Engineer: The target is an EthD domain-containing protein from Sphingomonadaceae: MLKAVVLLRRKNDLTVDQFIDHYENRHVPLVREVLPTIGRYVRNYLDHTSVSAGRQEGDAPTPYFDVITELWFEDDAAYQAFVAALSDPEVSRRLQEDEERFLDRSIVQTYPVREYVA

The starting binder is a nanobody of 124 residues: QVQLVESGGGLVQAGGSLRLSCAASGRGSSNANMGWFRQAPGKEREFVAAILVIGGATYYADSVKGRFTISRDNAKNTVYLQMNSLKPEDTAVYYCAADHRLYAGRGDEDYSYWGQGTQVTVSS

Backbone model:
């Protein structure tokens, strides 16, 4: 079983609502079409009302992100199918092109995680 | 910032083998997808191989599949490209690249960090 967390920032010219609309209504359907063996696929859109919403000159070194996306592969077969799908250059191209429409691709972080549940 | 330094290039006869190394350093360097690209004289830079940070899966260009193997030594923070059955058309400058996305892209625009390159020359 593998779980990953991906930290993403919206493209600079999008509002939060436009970002959510694209991610949920364009990107998620594309991902489910071309990477169908991702199990759980959860987008946690950060609530910026309690923190500084944007970058400013002299910002702290901690990166600003708009969403924390969780995804999970139930077993090795699901993971290997995901890898196989990404071996197709057309899949990679479609994903890259859509990401350019809504993501700041220079600010992406991906972590494998070990999950503990009480 | 991730910094990447390639080594292991050189001159080799067709049919021979070489192993390239890419030593990674700097903040975030152990948490990155790693890839190899190559550029022959007069050609565009092309994808060779990549290894994912998530699960360690590997990807290969069709032209090298079965001959080249990418691997990672996490303790040394180093990525290797084992190149077997080398052909004259493998002659190129080989570049190590890194990126923090969920999946390893196949285009050079998908990678944020690059090494200086190491020359591989395969003589016929």
């Amino acid at each position: 079983m593998l779980k990953a967390v991906v930290l993403l920032r919206r493209k600079n010219d999008l509002t939060v609502d436009q970002f959510i609309d694209h991610y949920e209504n364009r990107h998620v359907p594309l991902v489910r079409e071309v990477l169908p063996t991702i199990g759980r696929y959860v987008r946690n859109y950060l609530d910026h009302t309690s923190v500084s919403a944007g970058r400013q000159e002299g910002d702290a070194p901690t990166p600003y992100f708009d969403v924390i996306t969780e995804l999970w592969f139930e077993d090795d077969a699901a993971y290997q199918a995901f890898v196989a799908a990404l071996s197709d250059p057309e899949v990679s191209r479609r994903l890259q092109e859509d990401e350019e429409r809504f993501l700041d691709r220079s600010i992406v972080q991906t972590y494998p995680v070990r999950e503990y549940v009480a | 910032q991730v910094q990447l330094v390639e080594s292991g290039g050189g001159l080799v006869q067709a049919g021979g083998s070489l192993r390239l190394s890419c030593a990674a350093s700097g903040r975030g360097s152990s948490n990155a997808n790693m890839g190899w690209f190559r550029q022959a004289p007069g050609k565009e830079r092309e994808f060779v191989a990549a290894i994912l940070v998530i699960g360690g899966a590997t990807y290969y260009a069709d032209s090298v599949k079965g001959r080249f193997t990418i691997s990672r030594d996490n303790a040394k923070n180093t990525v290797y490209l084992q190149m077997n059955s080398l052909k004259p058309e493998d002659t190129a400058v080989y570049y190590c690249a890194a990126d923090h996305r969920l999946y390893a892209g196949r285009g050079d625009e998908d990678y944020s960090y690059w090494g200086q390159g190491t020359q591989v020359t395969v003589s016929s």

Where does it sit?

Analyst: It lies across target strands carrying Ala4, Val6, Leu71 and Thr110, and against a helical region running from Tyr79 to Glu99. The binder's CDR2 and CDR3 loops make most of the contacts. Numbering is sequential along each chain, with no antibody scheme. Every structure and outcome here comes from a computer prediction, and nothing is measured in a lab.

Engineer: In CDR2, binder Ile54 rests against target Ala4, Thr110 and Pro112, and its backbone hydrogen-bonds to Tyr79. Can I order Ile54Leu without worrying about losing binding?

Analyst: No, predicted binding drops. The variant has no reliable placement on the target, so its contacts are unknown. Leucine matches isoleucine in size but branches farther from the backbone, which suggests that shape matters here.

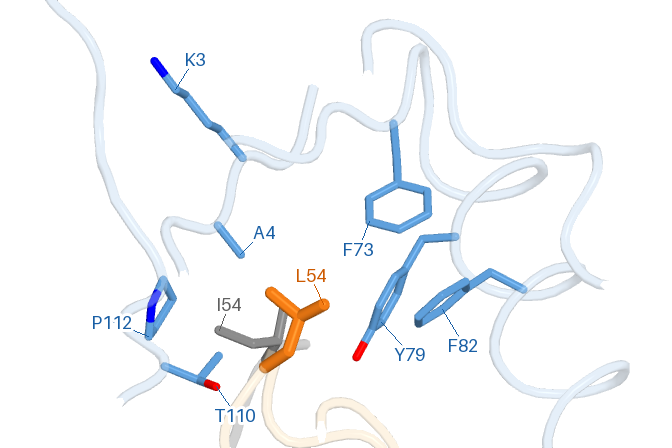
Ile54Leu, with the old side chain in gray, the new one in orange, and target residues including Ala4, Tyr79, Thr110 and Pro112 in blue. The close-ups each come from a single predicted structure, whose polar contacts are dashed; the description keeps to bonds found in a majority of the models.

Engineer: Would Ile54Ser, replacing that same isoleucine beside target Ala4, bind weaker than the starting design, or stronger?

Analyst: Weaker, the prediction says, again without a dependable pose. Small, polar serine probably cannot cover this nonpolar patch.

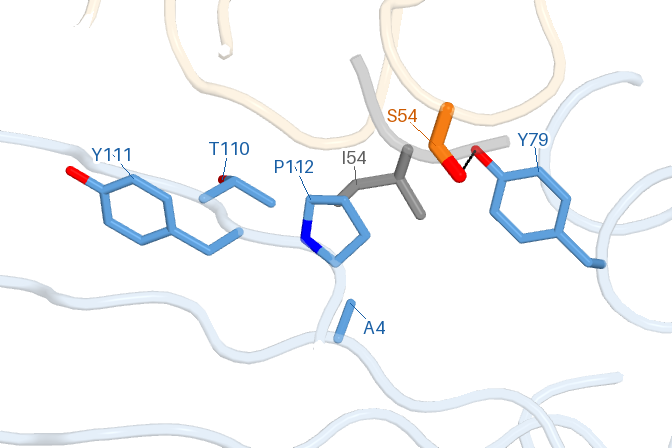
Ile54Ser beside target Ala4, Tyr79, Thr110 and Pro112.

Engineer: Binder Leu52, also in CDR2, only grazes target Tyr79. What is the impact of Leu52Ser?

Analyst: Computed binding strength decreases, and the binder's placement is uncertain. So faint a contact hardly explains the loss, though leucine may help support the loop itself.

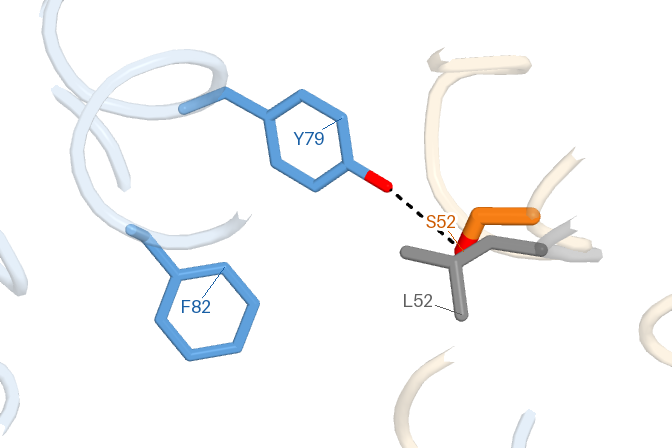
Leu52Ser near target Tyr79 and Phe82.

Engineer: Gly55 in the binder's CDR2 just brushes target Leu2 and Tyr79. Does Gly55Val help or hurt?

Analyst: It hurts in the prediction, and no trustworthy pose emerges. Glycine allows backbone angles that valine resists, so the change may strain the turn.

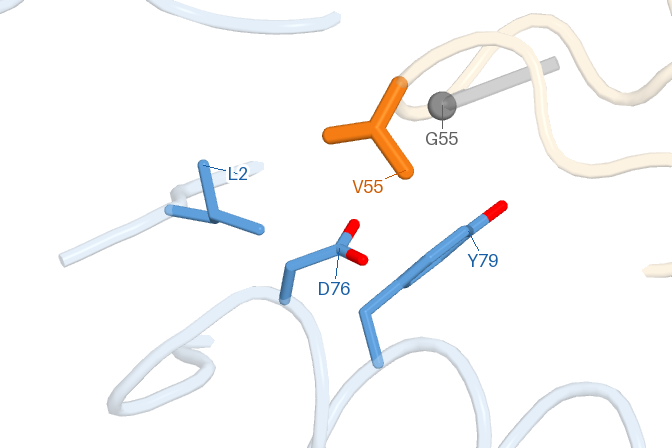
Gly55Val with target Leu2, Asp76 and Tyr79.

Engineer: Back to binder Ile54, which contacts target Ala4, Tyr79, Thr110 and Pro112. Can I order Ile54Val without sacrificing binding?

Analyst: Yes, binding is predicted to improve, and this variant becomes the current lead. Valine keeps the packing against target Ala4 and Pro112 and the backbone bond to Tyr79, while giving up Thr110. Unlike leucine or serine, it is both nonpolar and branched right beside the backbone, so it may offer isoleucine's shape in a better-fitting size.

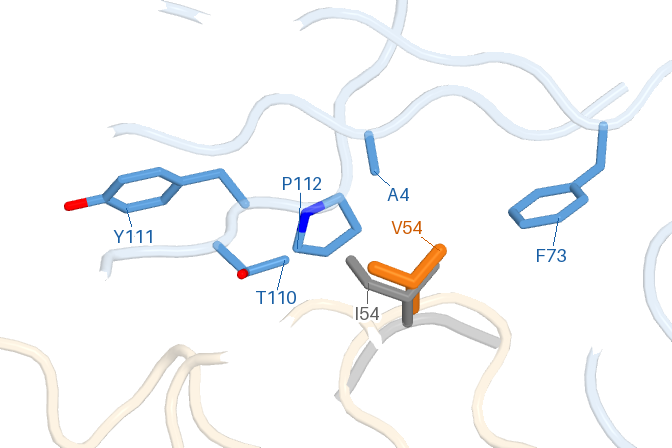
Ile54Val among target Ala4, Phe73, Thr110 and Pro112.

Engineer: In the current lead, Tyr59 of CDR2 scarcely reaches target Val83. His100 of CDR3 lies against target Val108, with a backbone hydrogen bond to Thr110. Would Tyr59Met together with His100Arg bind weaker or stronger?

Analyst: Stronger, as modelled, so both join Val54 in the current lead. Met59 nestles against target Val83 and Leu86. Arg100 hydrogen-bonds to the backbone of target Ser106, while its own backbone pairs with that of Thr110. Flexible methionine plausibly suits the greasy helix face, and arginine the exposed strand edge, but neither change can be credited alone.

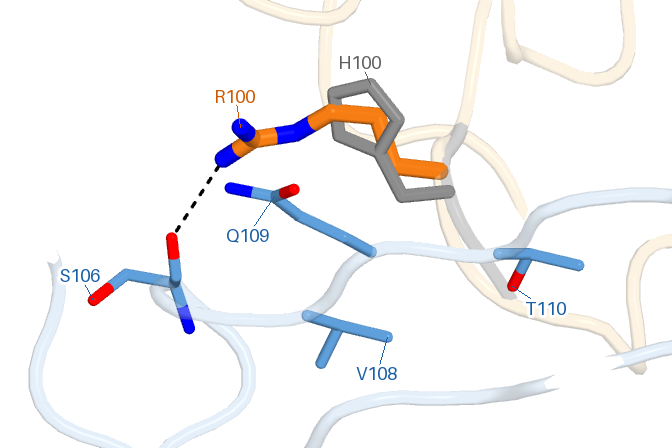
His100Arg alongside target Ser106, Val108, Gln109 and Thr110.

Engineer: In CDR3, binder Arg101 forms a salt bridge with target Glu99 and touches Val108, but sits near the similarly charged Arg105. Binder Asp110 hydrogen-bonds to target Ser92. What is the impact of Arg101Leu plus Asp110Tyr?

Analyst: Predicted binding strength decreases sharply. Leu101 meets target Arg105 and Val108. Tyr110 lies along target Ser92, Arg93 and Gln96, bonding to the Arg93 backbone, and binder Asp99 gains a salt bridge to target Arg105. These additions apparently cannot replace the original polar pairings, although either change could be responsible.

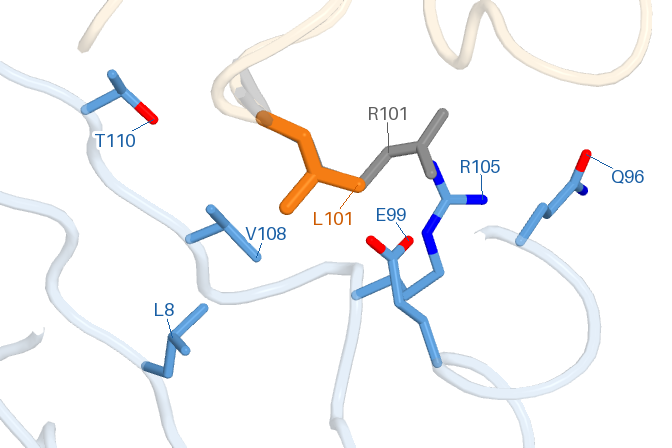
Arg101Leu with target Glu99, Arg105 and Val108.

Engineer: Binder Leu102 in CDR3 presses against target Leu71 and Phe82, and its backbone bonds to Thr110. Does Leu102Ser help or hurt?

Analyst: It is predicted to hurt badly, leaving no credible docked arrangement. The leucine seems to anchor the loop in a hydrophobic pocket, which serine would leave largely empty.

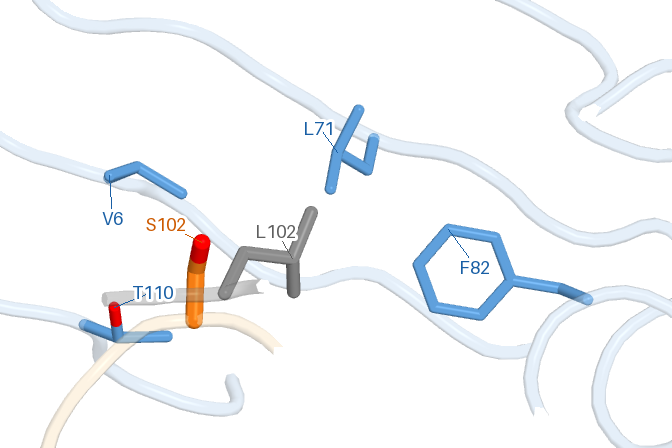
Leu102Ser amid target Val6, Leu71, Phe82 and Thr110.

Engineer: Binder Ala104, farther along CDR3, makes only glancing contact with target Leu86. Can I order Ala104Tyr and expect to keep binding?

Analyst: No, computed binding drops steeply, and the pose is unreliable. The old contact says little about why. There may simply be no room for an aromatic ring without displacing the loop.

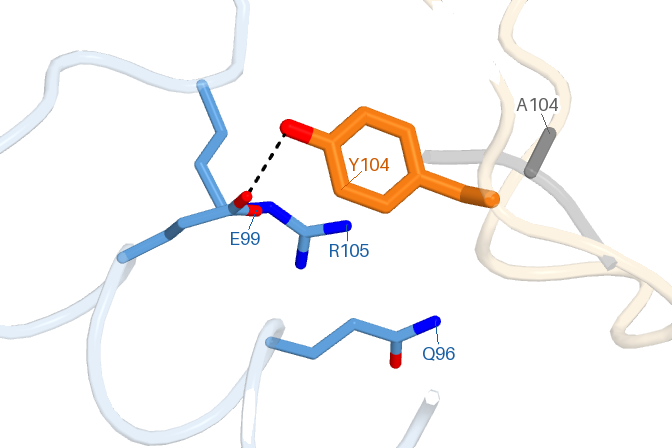
Ala104Tyr near target Gln96, Glu99 and Arg105.

Engineer: Binder Leu52 now lightly touches target Tyr79 and Val83. Would Leu52Gln bind weaker than the current lead, or stronger?

Analyst: Weaker, by the prediction. Glutamine still grazes target Tyr79, and binder Arg101 gains a backbone bond to target Thr110. However, binder Val54 loses target Pro112, and binder Tyr103 loses its packing against target Leu35 and Glu99. Since serine also fares worse, a nonpolar side chain here probably helps position its neighbours.

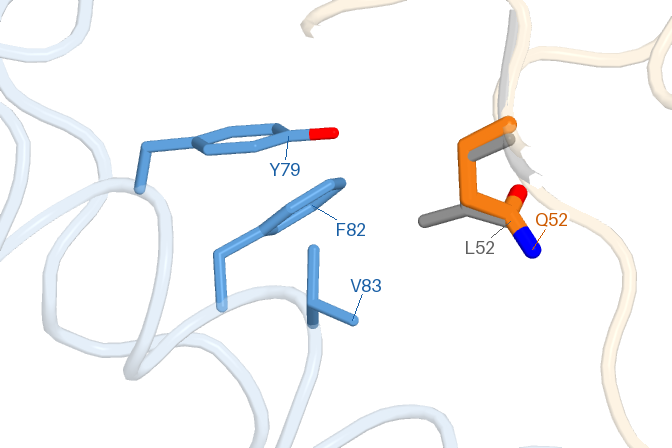
Leu52Gln beside target Tyr79, Phe82 and Val83.

Engineer: Gly56 in the binder's CDR2 has only a faint contact with target Tyr79. How does Gly56Phe affect binding strength?

Analyst: Modelled binding strength decreases. Despite its bulk, phenylalanine still only skims target Tyr79. The contacts do not explain the drop, but this turn may need glycine's flexibility.

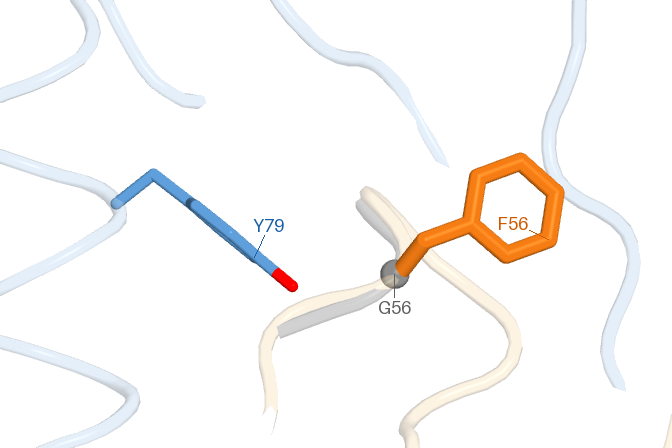
Gly56Phe next to target Tyr79.

Engineer: Binder Arg100 hydrogen-bonds to the backbone of target Ser106 and, through its own backbone, to Thr110. Does Arg100Ile help or hurt?

Analyst: It hurts a great deal in the prediction. Isoleucine leans on target Ser106 and Val108, but those hydrogen bonds disappear. Binder Asn31 and Val53 gain contact with target Thr110, while binder Val54 and Leu102 lose target Pro112 and Phe82, respectively. The branched, nonpolar side chain likely shifts the loop away from its pairing with the strand.

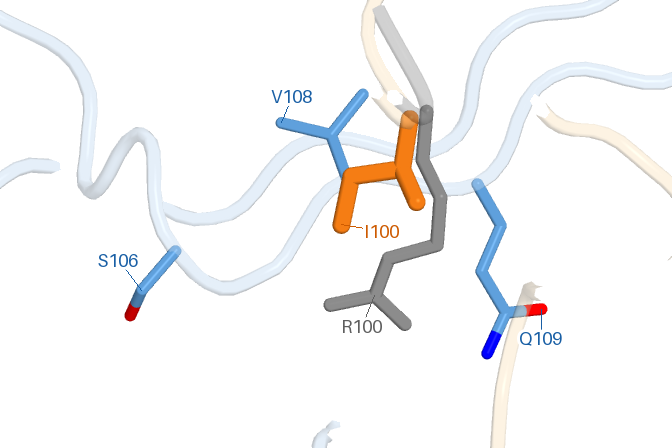
Arg100Ile with target Ser106, Val108 and Gln109.

Engineer: Binder Leu102 still sits against target Leu71 and Phe82, with its backbone bonded to Thr110. Can I order Leu102Trp without worrying about losing binding?

Analyst: Yes, binding is expected to improve greatly, and this becomes the current lead. Tryptophan keeps those contacts and also reaches target Val6, Leu35 and Ile38. Binder Tyr103 gains packing against target Phe82 and Ser92, plus a hydrogen bond to Glu99. Binder Asn31, Val54 and Met59 lose target Tyr111, Pro112 and Val83, respectively. Taken with the serine result, this suggests a roomy hydrophobic pocket that leucine only partly fills.

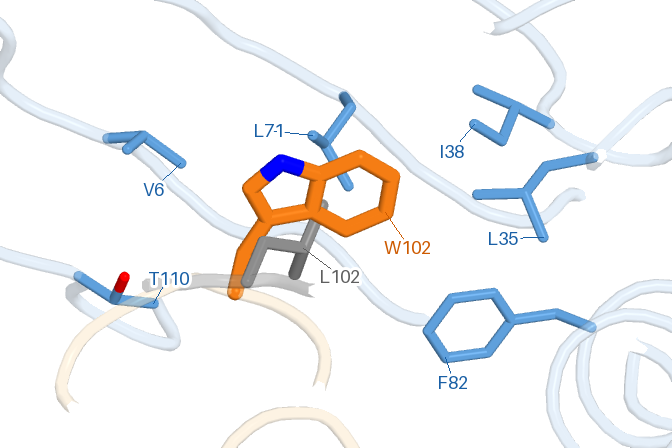
Leu102Trp amid target Val6, Leu35, Ile38, Leu71 and Phe82.

Engineer: In this lead, binder Arg100 retains hydrogen bonds to target Ser106 and Thr110. Would Arg100Lys bind weaker or stronger?

Analyst: Probably neither, as predicted binding is roughly equal, and the current lead keeps arginine. Lysine loses the bond to target Ser106 but preserves the backbone bond to Thr110. Isoleucine loses both, so the Thr110 bond looks like the more important one.

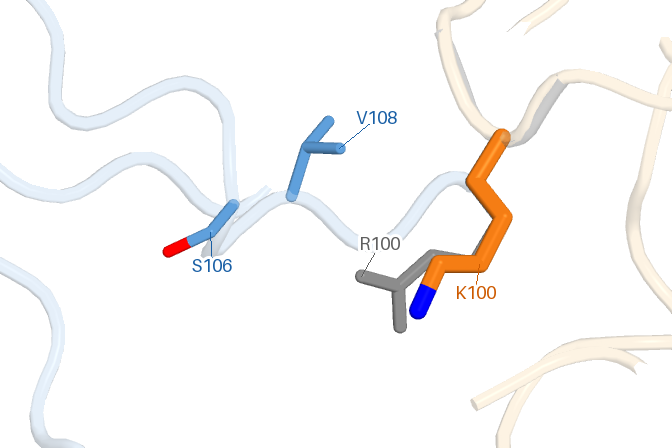
Arg100Lys beside target Ser106 and Val108.

Engineer: Binder Tyr103 in CDR3 lies among target Phe82, Leu86, Ser92, Leu95 and Glu99, and hydrogen-bonds to that glutamate. What is the impact of Tyr103Asn?

Analyst: Predicted binding strength decreases. Asparagine keeps the bond to target Glu99 but packs only against Leu95. Binder Asn31 regains target Tyr111 and binder Met59 gains contact with target Val83 and Leu86, while binder Arg106 loses its hydrogen bond to target Ser87. The ring's broad coverage of the helices probably supplies something a polar bond alone cannot.

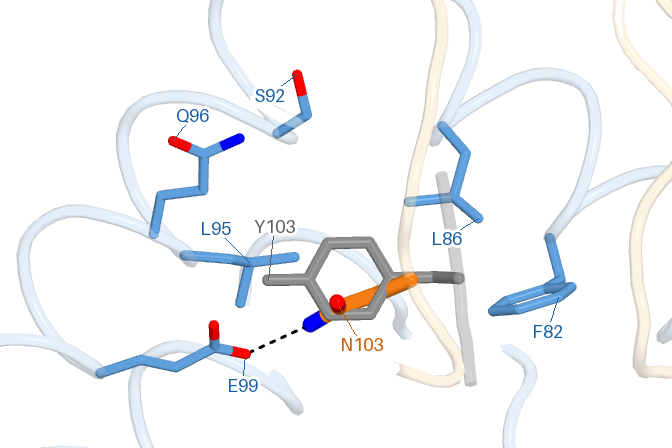
Tyr103Asn among target Phe82, Leu86, Ser92, Leu95 and Glu99.

Engineer: Which design comes out best overall?

Analyst: The one carrying Ile54Val, Tyr59Met, His100Arg and Leu102Trp. It has a confidently modelled interface and is predicted to bind far better than the start. Its sequence is: QVQLVESGGGLVQAGGSLRLSCAASGRGSSNANMGWFRQAPGKEREFVAAILVVGGATMYADSVKGRFTISRDNAKNTVYLQMNSLKPEDTAVYYCAADRRWYAGRGDEDYSYWGQGTQVTVSS

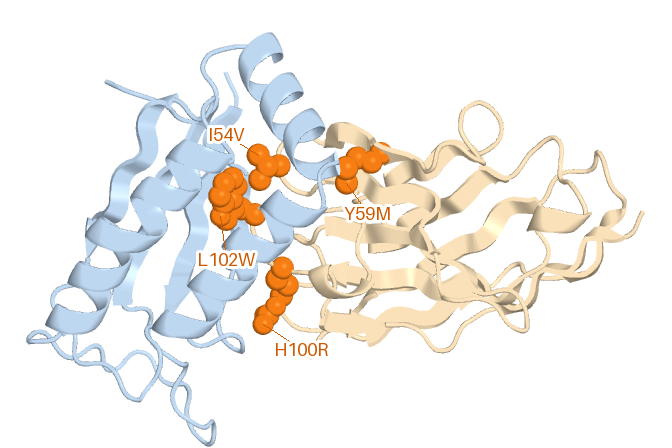
The whole final complex, with the target in pale blue, the binder in pale orange, and side chains that differ from the start as orange spheres.

Engineer: So what does this target want from a binder?

Analyst: The predictions favor an interface centred on two aromatic residues in CDR3. Binder Trp102 fills the pocket lined by target Val6, Leu35, Ile38, Leu71 and Phe82, while binder Tyr103 covers the helices and bonds to target Glu99. At binder position 100, arginine and lysine both preserve a backbone bond to target Thr110. Polar contacts surround this core, linking binder Arg101 to target Glu99, binder Arg106 to target Ser87, and binder Asp110 to target Ser92 and Gln96.

In CDR2, they favor a compact, branched valine at 54 against target Ala4, a nonpolar leucine at 52, and glycines at 55 and 56, in a turn whose backbone bonds to target Tyr79. Binder Met59 is carried forward, but its separate value is unknown.

They disfavor polar replacements at binder positions 52, 54 and 102, leucine at 54, isoleucine at 100, losing the ring at 103, and replacing the charges at 101 and 110 together. Added bulk is predicted to pay in the pocket at 102, but to cost binding at 55, 56 and 104.